Biochemist: The target is a transcriptional regulator from Micrococcales, possibly just one domain of it.

Target sequence: MSAELDPVIHSPVRLRLLGLLTSVDSLEFGLARDELGVSDSTLSQASAALEQAGYVKPTKRRVGRSTRAWLAITDDGLLALRAYVAAIHEITGL

Starting nanobody: QVQLQESGGGLVQAGGSLRLSCAASGRLDGDYIVGWFRQAPGKEREFVAAISWGDDRTNYADSVKGRFTISRDNAKNTVYLQMNSLKPEDTAVYYCAAIELGPGPVVYIYWGQGTQVTVSS

The predicted pose of the binder on its target:
Amino acid sequence: MSAELDPVIHSPVRLRLLGLLTSVDSLEFGLARDELGVSDSTLSQASAALEQAGYVKPTKRRVGRSTRAWLAITDDGLLALRAYVAAIHEITGL
Amino acid sequence: QVQLQESGGGLVQAGGSLRLSCAASGRLDGDYIVGWFRQAPGKEREFVAAISWGDDRTNYADSVKGRFTISRDNAKNTVYLQMNSLKPEDTAVYYCAAIELGPGPVVYIYWGQGTQVTVSS
Repeated sequence: MSAELDPVIHSPVRLRLLGLLTSVDSLEFGLARDELGVSDSTLSQASAALEQAGYVKPTKRRVGRSTRAWLAITDDGLLALRAYVAAIHEITGL
Repeated sequence: QVQLQESGGGLVQAGGSLRLSCAASGRLDGDYIVGWFRQAPGKEREFVAAISWGDDRTNYADSVKGRFTISRDNAKNTVYLQMNSLKPEDTAVYYCAAIELGPGPVVYIYWGQGTQVTVSS
């Protein structure tokens, strides 16, 4: 069985989102959207797919008088991303 | 942020040769693996060859070892695939890929649009 790329991660937006989340404890949804340069709906779909796989955990936090969505990579997400990178090296042999 | 454009595909008789080019926009500074994948109709895209941009280490699929050579021209920001002793089973769309390795477990992959190689018997 050849090394295979996790299909949940193997997507331009989802891969970039996971990478972004590795550098922080959590990130507010609007900031993530702006950093990735995508629409609200695109980020919502990507985060939902990653949440369903257990790789990202959304939370709500009160900021002043409003409630805002935040995103964080989970331990499972970090392990899956590391496996994805290892699969890239195995596939290319480099 | 890397755009790739393949060229050099075409129709060739078995035993012939072709040289594919993959021109990258912008600089491939940093930690990149650049390579070629191919996809025949009804099959999955498979690895062909790759070169590590930083140290020029190369690797090849077993099916092409000894026949194909990957190389690069840093001045032209271009990767080449020299394909010799071509066989009908090499017929496929050939895709260039640039794999940007970031710090930690971060990676980005950029794909070209593909170039058709057809090897007739």

Structural biologist: All the structures and binding effects here are predicted by computation, and none is measured in a laboratory.

Biochemist: Numbering sequentially along each chain, what does N59Y+Y108W do to the nanobody?

Structural biologist: Predicted binding is reduced. In CDR2, N59 hydrogen-bonds to the backbone of target T92, while Y108 in CDR3 lies against target R16. The variant has no reliable placement. Tyrosine may be too long to keep that bond, though the bulkier tryptophan could also be responsible.

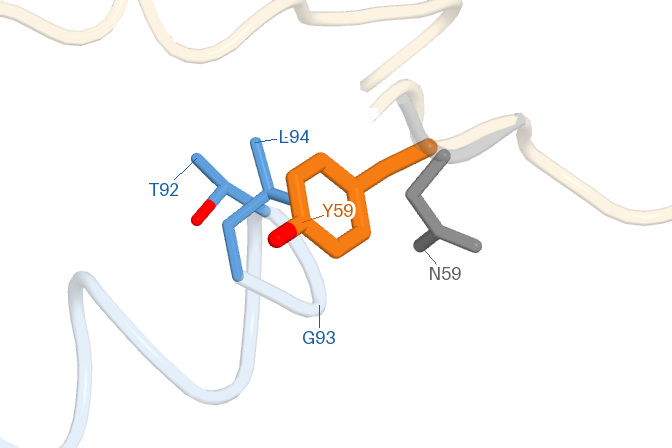
N59Y overlaid on the parent's pose near T92, G93 and L94, with the old side chain gray, the new one orange and target residues blue. Here and below, any dashes link polar atoms that lie close in one sampled model; the text follows the consensus of the predictions, so the two can differ.

Biochemist: What about V106L+Y108Q?

Structural biologist: It improves predicted binding and becomes the parent. Both CDR3 positions keep their target partners, G19 for 106 and R16 for 108. Leucine may better fill the space beside glycine, and flexible, polar glutamine may suit arginine, but their contributions aren't separable.

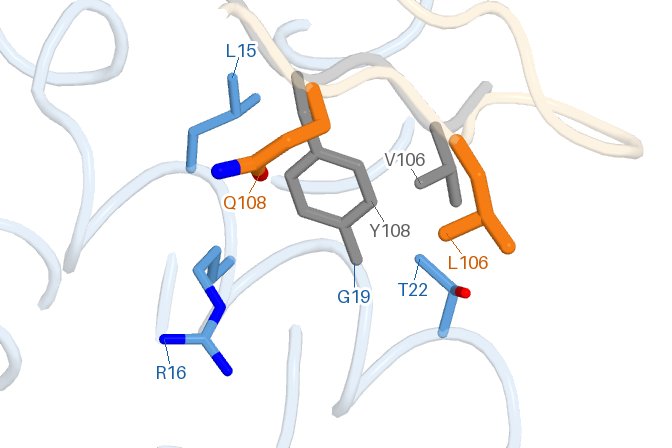
V106L+Y108Q beside target L15, R16, G19 and T22.

Biochemist: And Q108N+I109L?

Structural biologist: That is predicted to be very harmful. The parent's Q108 meets target R16, and its I109 rests on target Y84. Shortening one and moving the other's branch point leaves no dependable pose, so reach or shape may matter here.

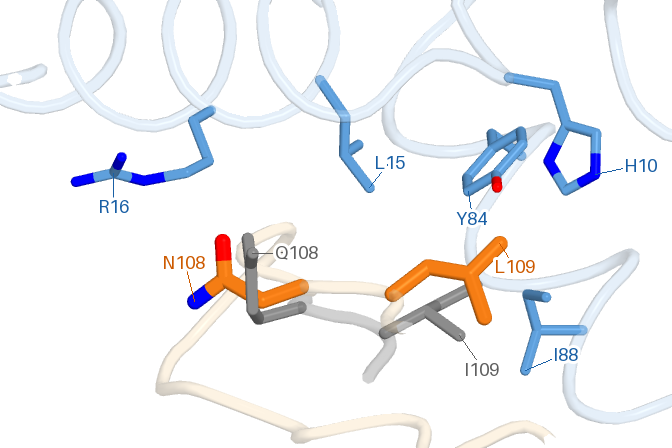
Q108N+I109L near target H10, R16, Y84 and I88.

Biochemist: How does I51T+L101T fare?

Structural biologist: Predicted binding drops sharply. I51 in CDR2 only grazes target L94, while L101 in CDR3 leans on target H89. The arrangement becomes uncertain, perhaps because the smaller, more polar threonines remove hydrophobic support.

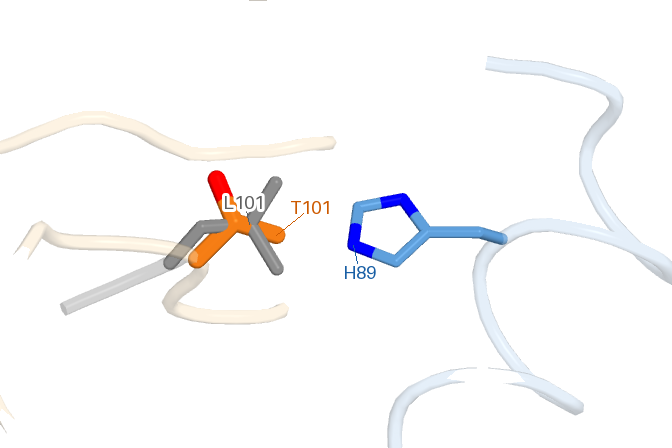
L101T beside target H89.

Biochemist: What happens with A50S+P105F?

Structural biologist: Predicted binding is greatly reduced. A50 in CDR2 sits against target T92, and P105 in CDR3 against target L81. No convincing complex emerges. Serine could bury a hydroxyl unfavorably, or phenylalanine could crowd the target's helix.

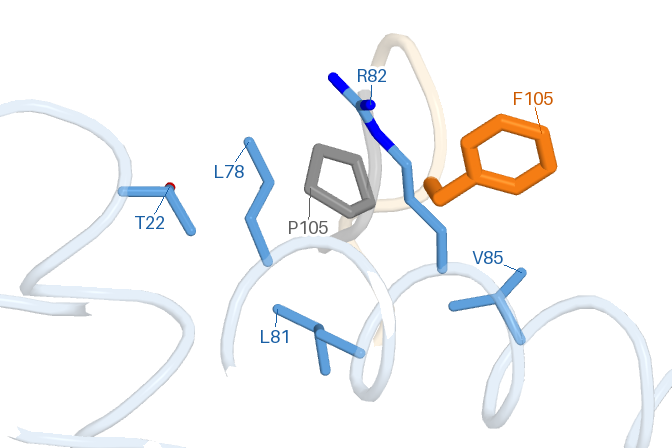
P105F overlaid on the parent's pose near target T22, L81, R82 and V85.

Biochemist: And P103G+I109W?

Structural biologist: This pair is predicted to be helpful and is carried forward. Where I109 lay against target Y84, tryptophan hydrogen-bonds to it and spreads across target L5, H10 and I88. Its broad ring and NH donor plausibly suit that patch. Binder P105 also gains target T22, while L101 loosens from target H89. Position 103 makes no lasting contact either way, but glycine could help by freeing CDR3.

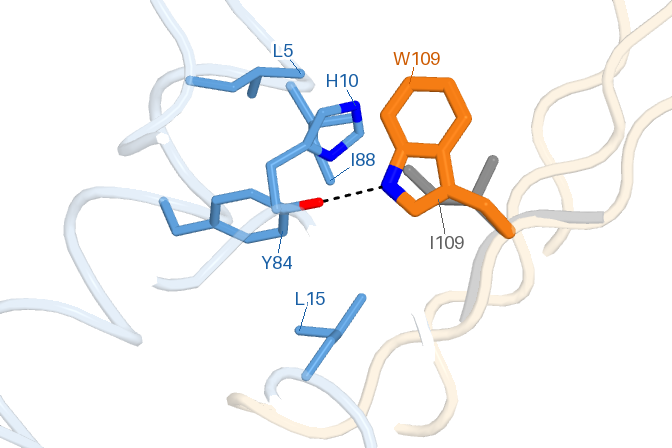
I109W among target L5, H10, L15, Y84 and I88.

Biochemist: What comes of V107L+W109F?

Structural biologist: A large reduction in predicted binding. Phenylalanine keeps target H10 and I88 but loses L5 and, lacking a donor, the bond to Y84. In CDR3, leucine at 107 adds target L81 and V85 to valine's L15 contact. Yet the nanobody shifts, pulling its P105 off target T22 and L81 and its N59 off target G93. Local gains can come with losses elsewhere.

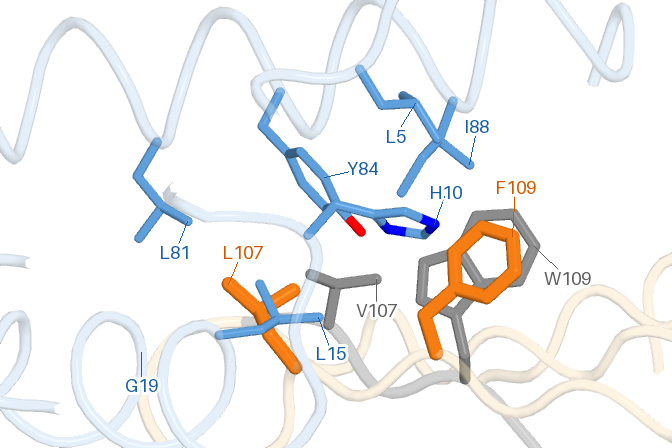
V107L+W109F near target L5, H10, L15, L81, Y84 and I88.

Biochemist: How about I33T+G104Y?

Structural biologist: The prediction is that it does serious harm. I33 in CDR1 covers target T92 and L94, and G104 in CDR3 skims target V85. The variant finds no clear pose. Threonine offers less hydrophobic surface, and tyrosine might not fit.

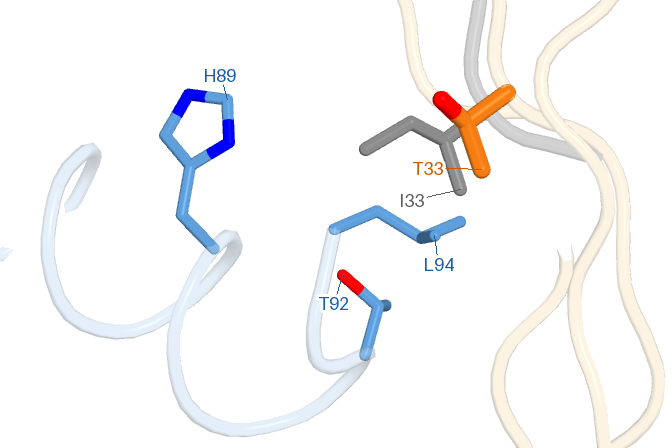
I33T overlaid on the parent's pose near target H89, T92 and L94.

Biochemist: And Q108K+W109I?

Structural biologist: Predicted binding falls steeply, and the placement is unreliable. Lysine brings a positive charge toward target R16, while isoleucine gives up tryptophan's breadth and its bond to target Y84. Earlier parents dock with isoleucine there, so charge repulsion may contribute.

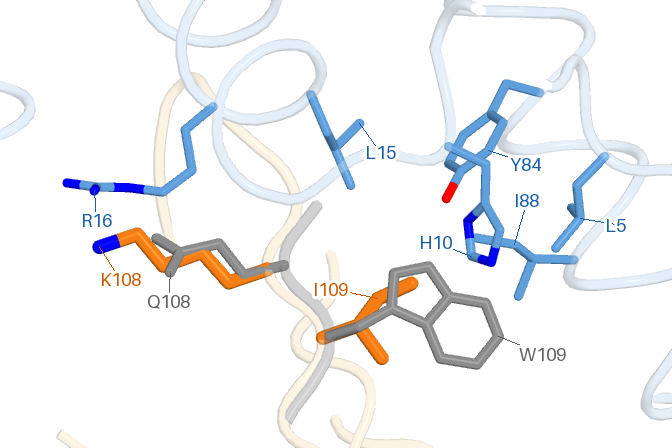
Q108K+W109I overlaid on the parent's pose near target L5, H10, R16, Y84 and I88.

Biochemist: What does G104E+L106A do?

Structural biologist: Predicted binding is essentially unchanged, and the parent stays. Glutamate just brushes target R82, where glycine brushed V85, and alanine loses leucine's contact with target G19. Either both matter little, or attraction to arginine offsets the lost packing.

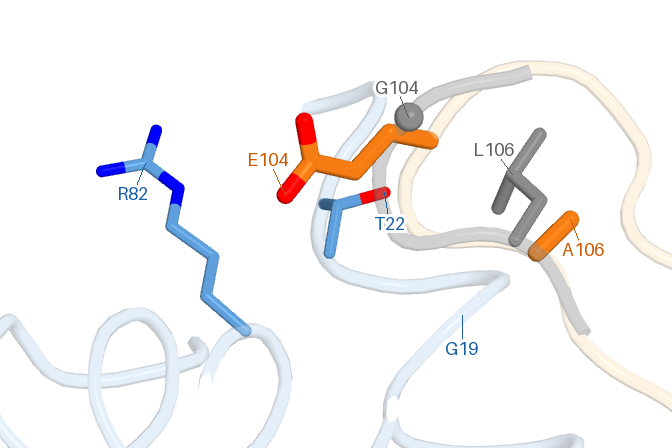
G104E+L106A near target G19, T22 and R82.

Biochemist: And L101R+G104S?

Structural biologist: It is predicted to be strongly harmful, with no trustworthy pose. The parent's L101 and G104 only graze target H89 and V85, so lost contacts hardly explain it. Since 104 accepts glutamate, the new arginine is a reasonable suspect.

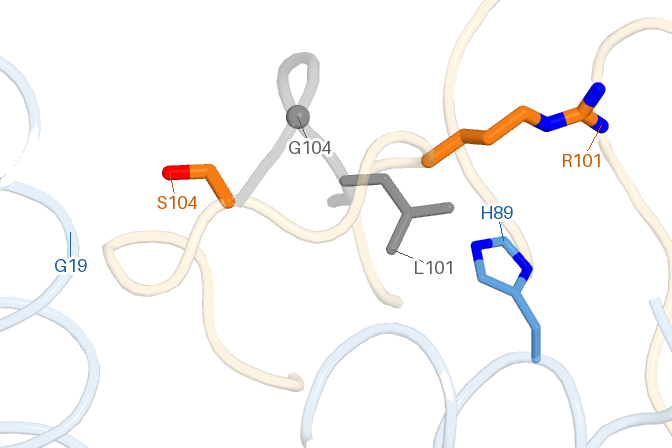
L101R+G104S overlaid on the parent's pose, with target G19 and H89.

Biochemist: What about I33Q+R57F?

Structural biologist: Predicted binding is much reduced. The parent's I33 and R57, the latter in CDR2, both touch L94, the target's terminal residue, and R57 hydrogen-bonds to its backbone. Glutamine is more polar than isoleucine, and phenylalanine cannot make that bond. Either could explain why the pose becomes doubtful.

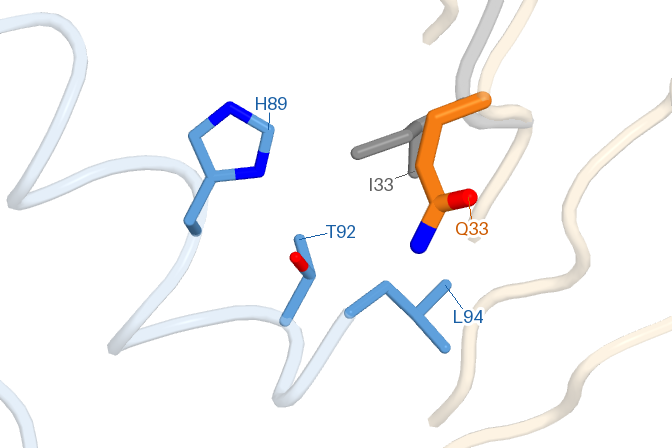
I33Q overlaid on the parent's pose near target H89, T92 and L94.

Biochemist: How does N59T+W109L turn out?

Structural biologist: Very harmful, by the prediction, with no settled placement. Threonine may not reach the target's T92 backbone as asparagine does, and leucine cannot bond to target Y84. Separate anchors are probably weakened together.

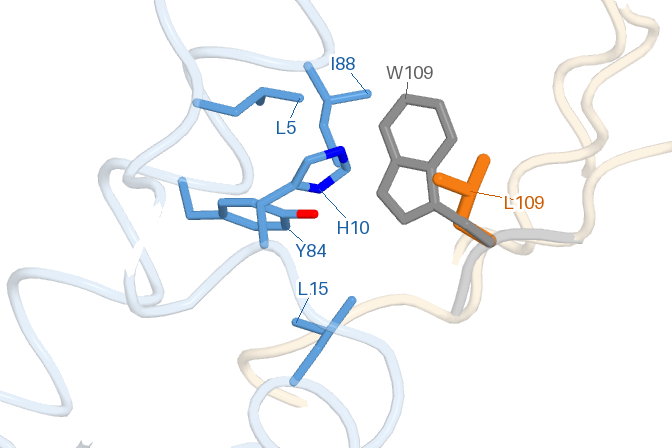
W109L overlaid on the parent's pose among target L5, H10, L15, Y84 and I88.

Biochemist: And A50S+L106N?

Structural biologist: Predicted binding is reduced substantially. Polar groups replace the nonpolar ones facing target T92 and G19, and the docking becomes uncertain. Burying them may be costly. A50S has now appeared in both this and another harmful pair, but never alone.

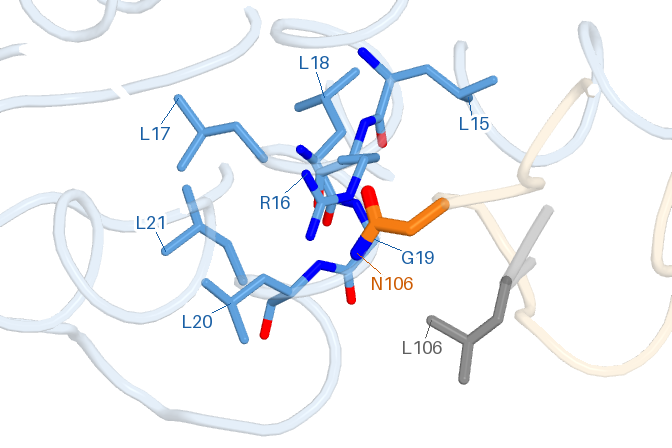
L106N overlaid on the parent's pose beside target residues L15 through L21, including G19.

Biochemist: What follows from Q108G+W109L?

Structural biologist: A big drop in predicted binding. Glycine keeps only a glancing touch on target L15 and R16. Leucine lies on target H10, S11 and P12, abandoning L5, Y84 and I88. The nanobody moves: its L101 gains target V85, I88 and H89, but P105 and L106 lose their partners. That suggests the replaced pair helps position CDR3.

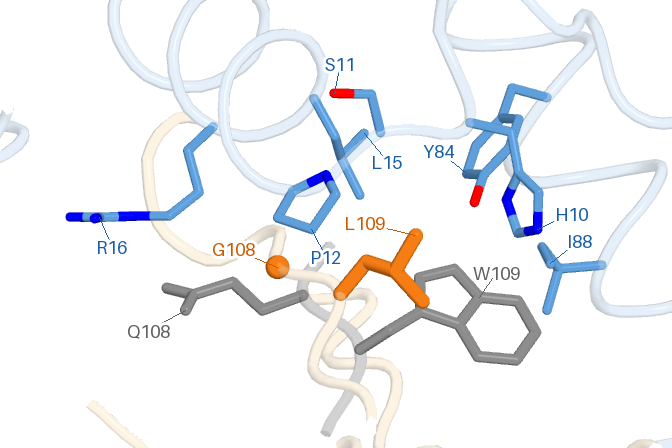
Q108G+W109L near target H10, S11, P12, R16, Y84 and I88.

Biochemist: How about G30S+P105V?

Structural biologist: Predicted binding is improved, making this the new parent. Valine keeps proline's contacts with target T22 and L81 and adds R82. A compact branched side chain may fit well between these helical residues. Position 30 in CDR1 has no persistent contact before or after, though an indirect effect remains possible.

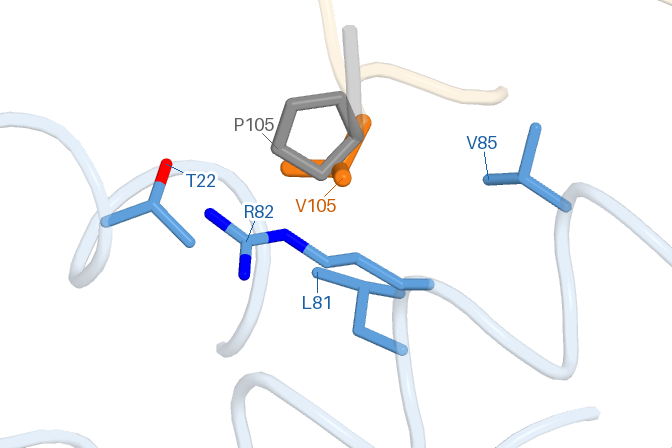
P105V among target T22, L81, R82 and V85.

Biochemist: And I51V+N59L?

Structural biologist: The pair is predicted to do considerable harm, and no credible pose remains. Valine trims a side chain that scarcely reaches target L94. Leucine is about asparagine's size but cannot hydrogen-bond to target T92, which seems the likelier cause.

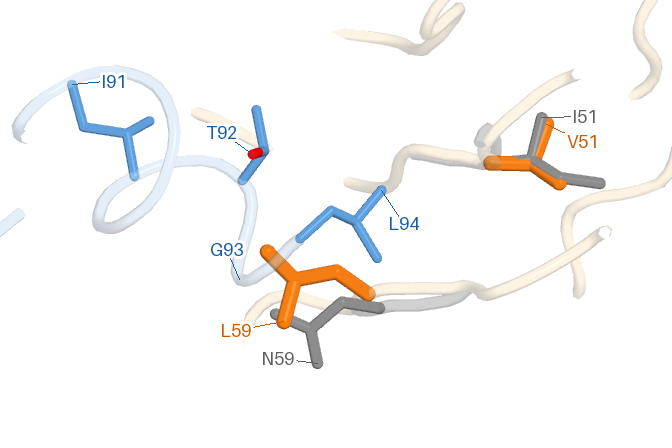
I51V+N59L overlaid on the parent's pose near target I91, T92, G93 and L94.

Biochemist: What does R57Y+L106V do?

Structural biologist: It greatly reduces predicted binding and leaves the placement unclear. In this parent, R57 rests on target L94 without the earlier hydrogen bond. Valine at 106 met target G19 in the starting design, so suspicion leans toward tyrosine, which removes a positive charge near the target's C terminus.

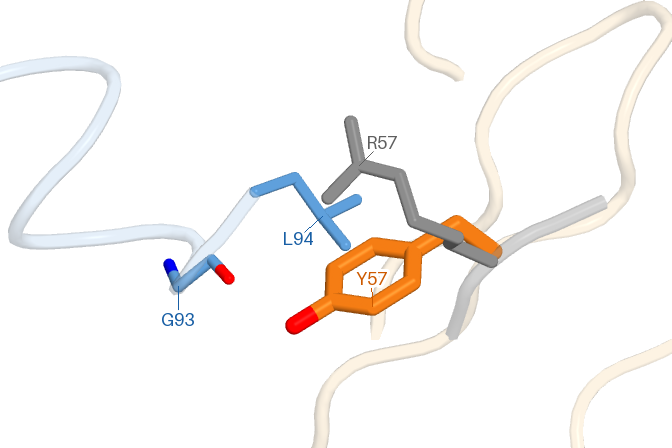
R57Y overlaid on the parent's pose near target G93 and L94.

Biochemist: Which design is best overall?

Structural biologist: The one carrying G30S+P103G+P105V+V106L+Y108Q+I109W. Its predicted binding is greatly improved over the start, and its interface is confidently modelled.

Final sequence: QVQLQESGGGLVQAGGSLRLSCAASGRLDSDYIVGWFRQAPGKEREFVAAISWGDDRTNYADSVKGRFTISRDNAKNTVYLQMNSLKPEDTAVYYCAAIELGGGVLVQWYWGQGTQVTVSS

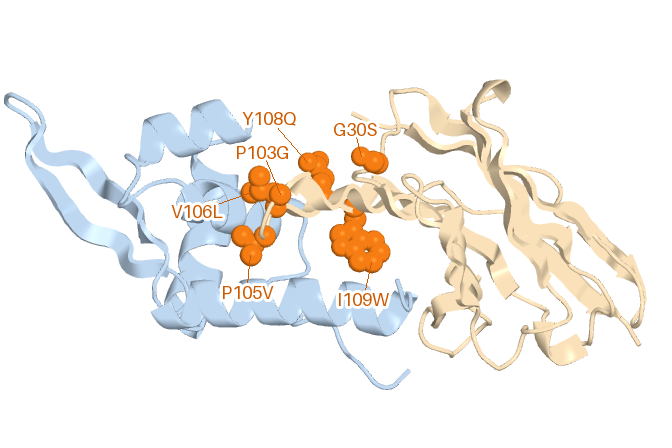
The final complex, with the target pale blue, the binder pale orange and side chains that differ from the start as orange spheres.

Biochemist: So what does this target want from a binder?

Structural biologist: The predictions favor a hold on two areas. Around the target's C terminus, I91 to L94, they favor nonpolar I33, framework F47 and small A50, alongside long, charged R57 and the N59 amide bonded to the T92 backbone.

From CDR3, they favor tryptophan at 109, covering target L5, H10 and I88 and bonding to Y84. Compact hydrophobic side chains complete the fit: V105 on target T22, L81 and R82, V107 on L15 and I88, and I99 on I88. L106 covers target G19, although alanine is tolerated alongside G104E. Neutral Q108 is retained, though it is not among the final design's main contacts.

The predictions discourage shrinking W109, replacing N59, and putting aromatics at 57 or 105, polar groups at 33, 50 or 101, or a positive charge facing target R16. Because every swap comes paired, each of these preferences remains an inference.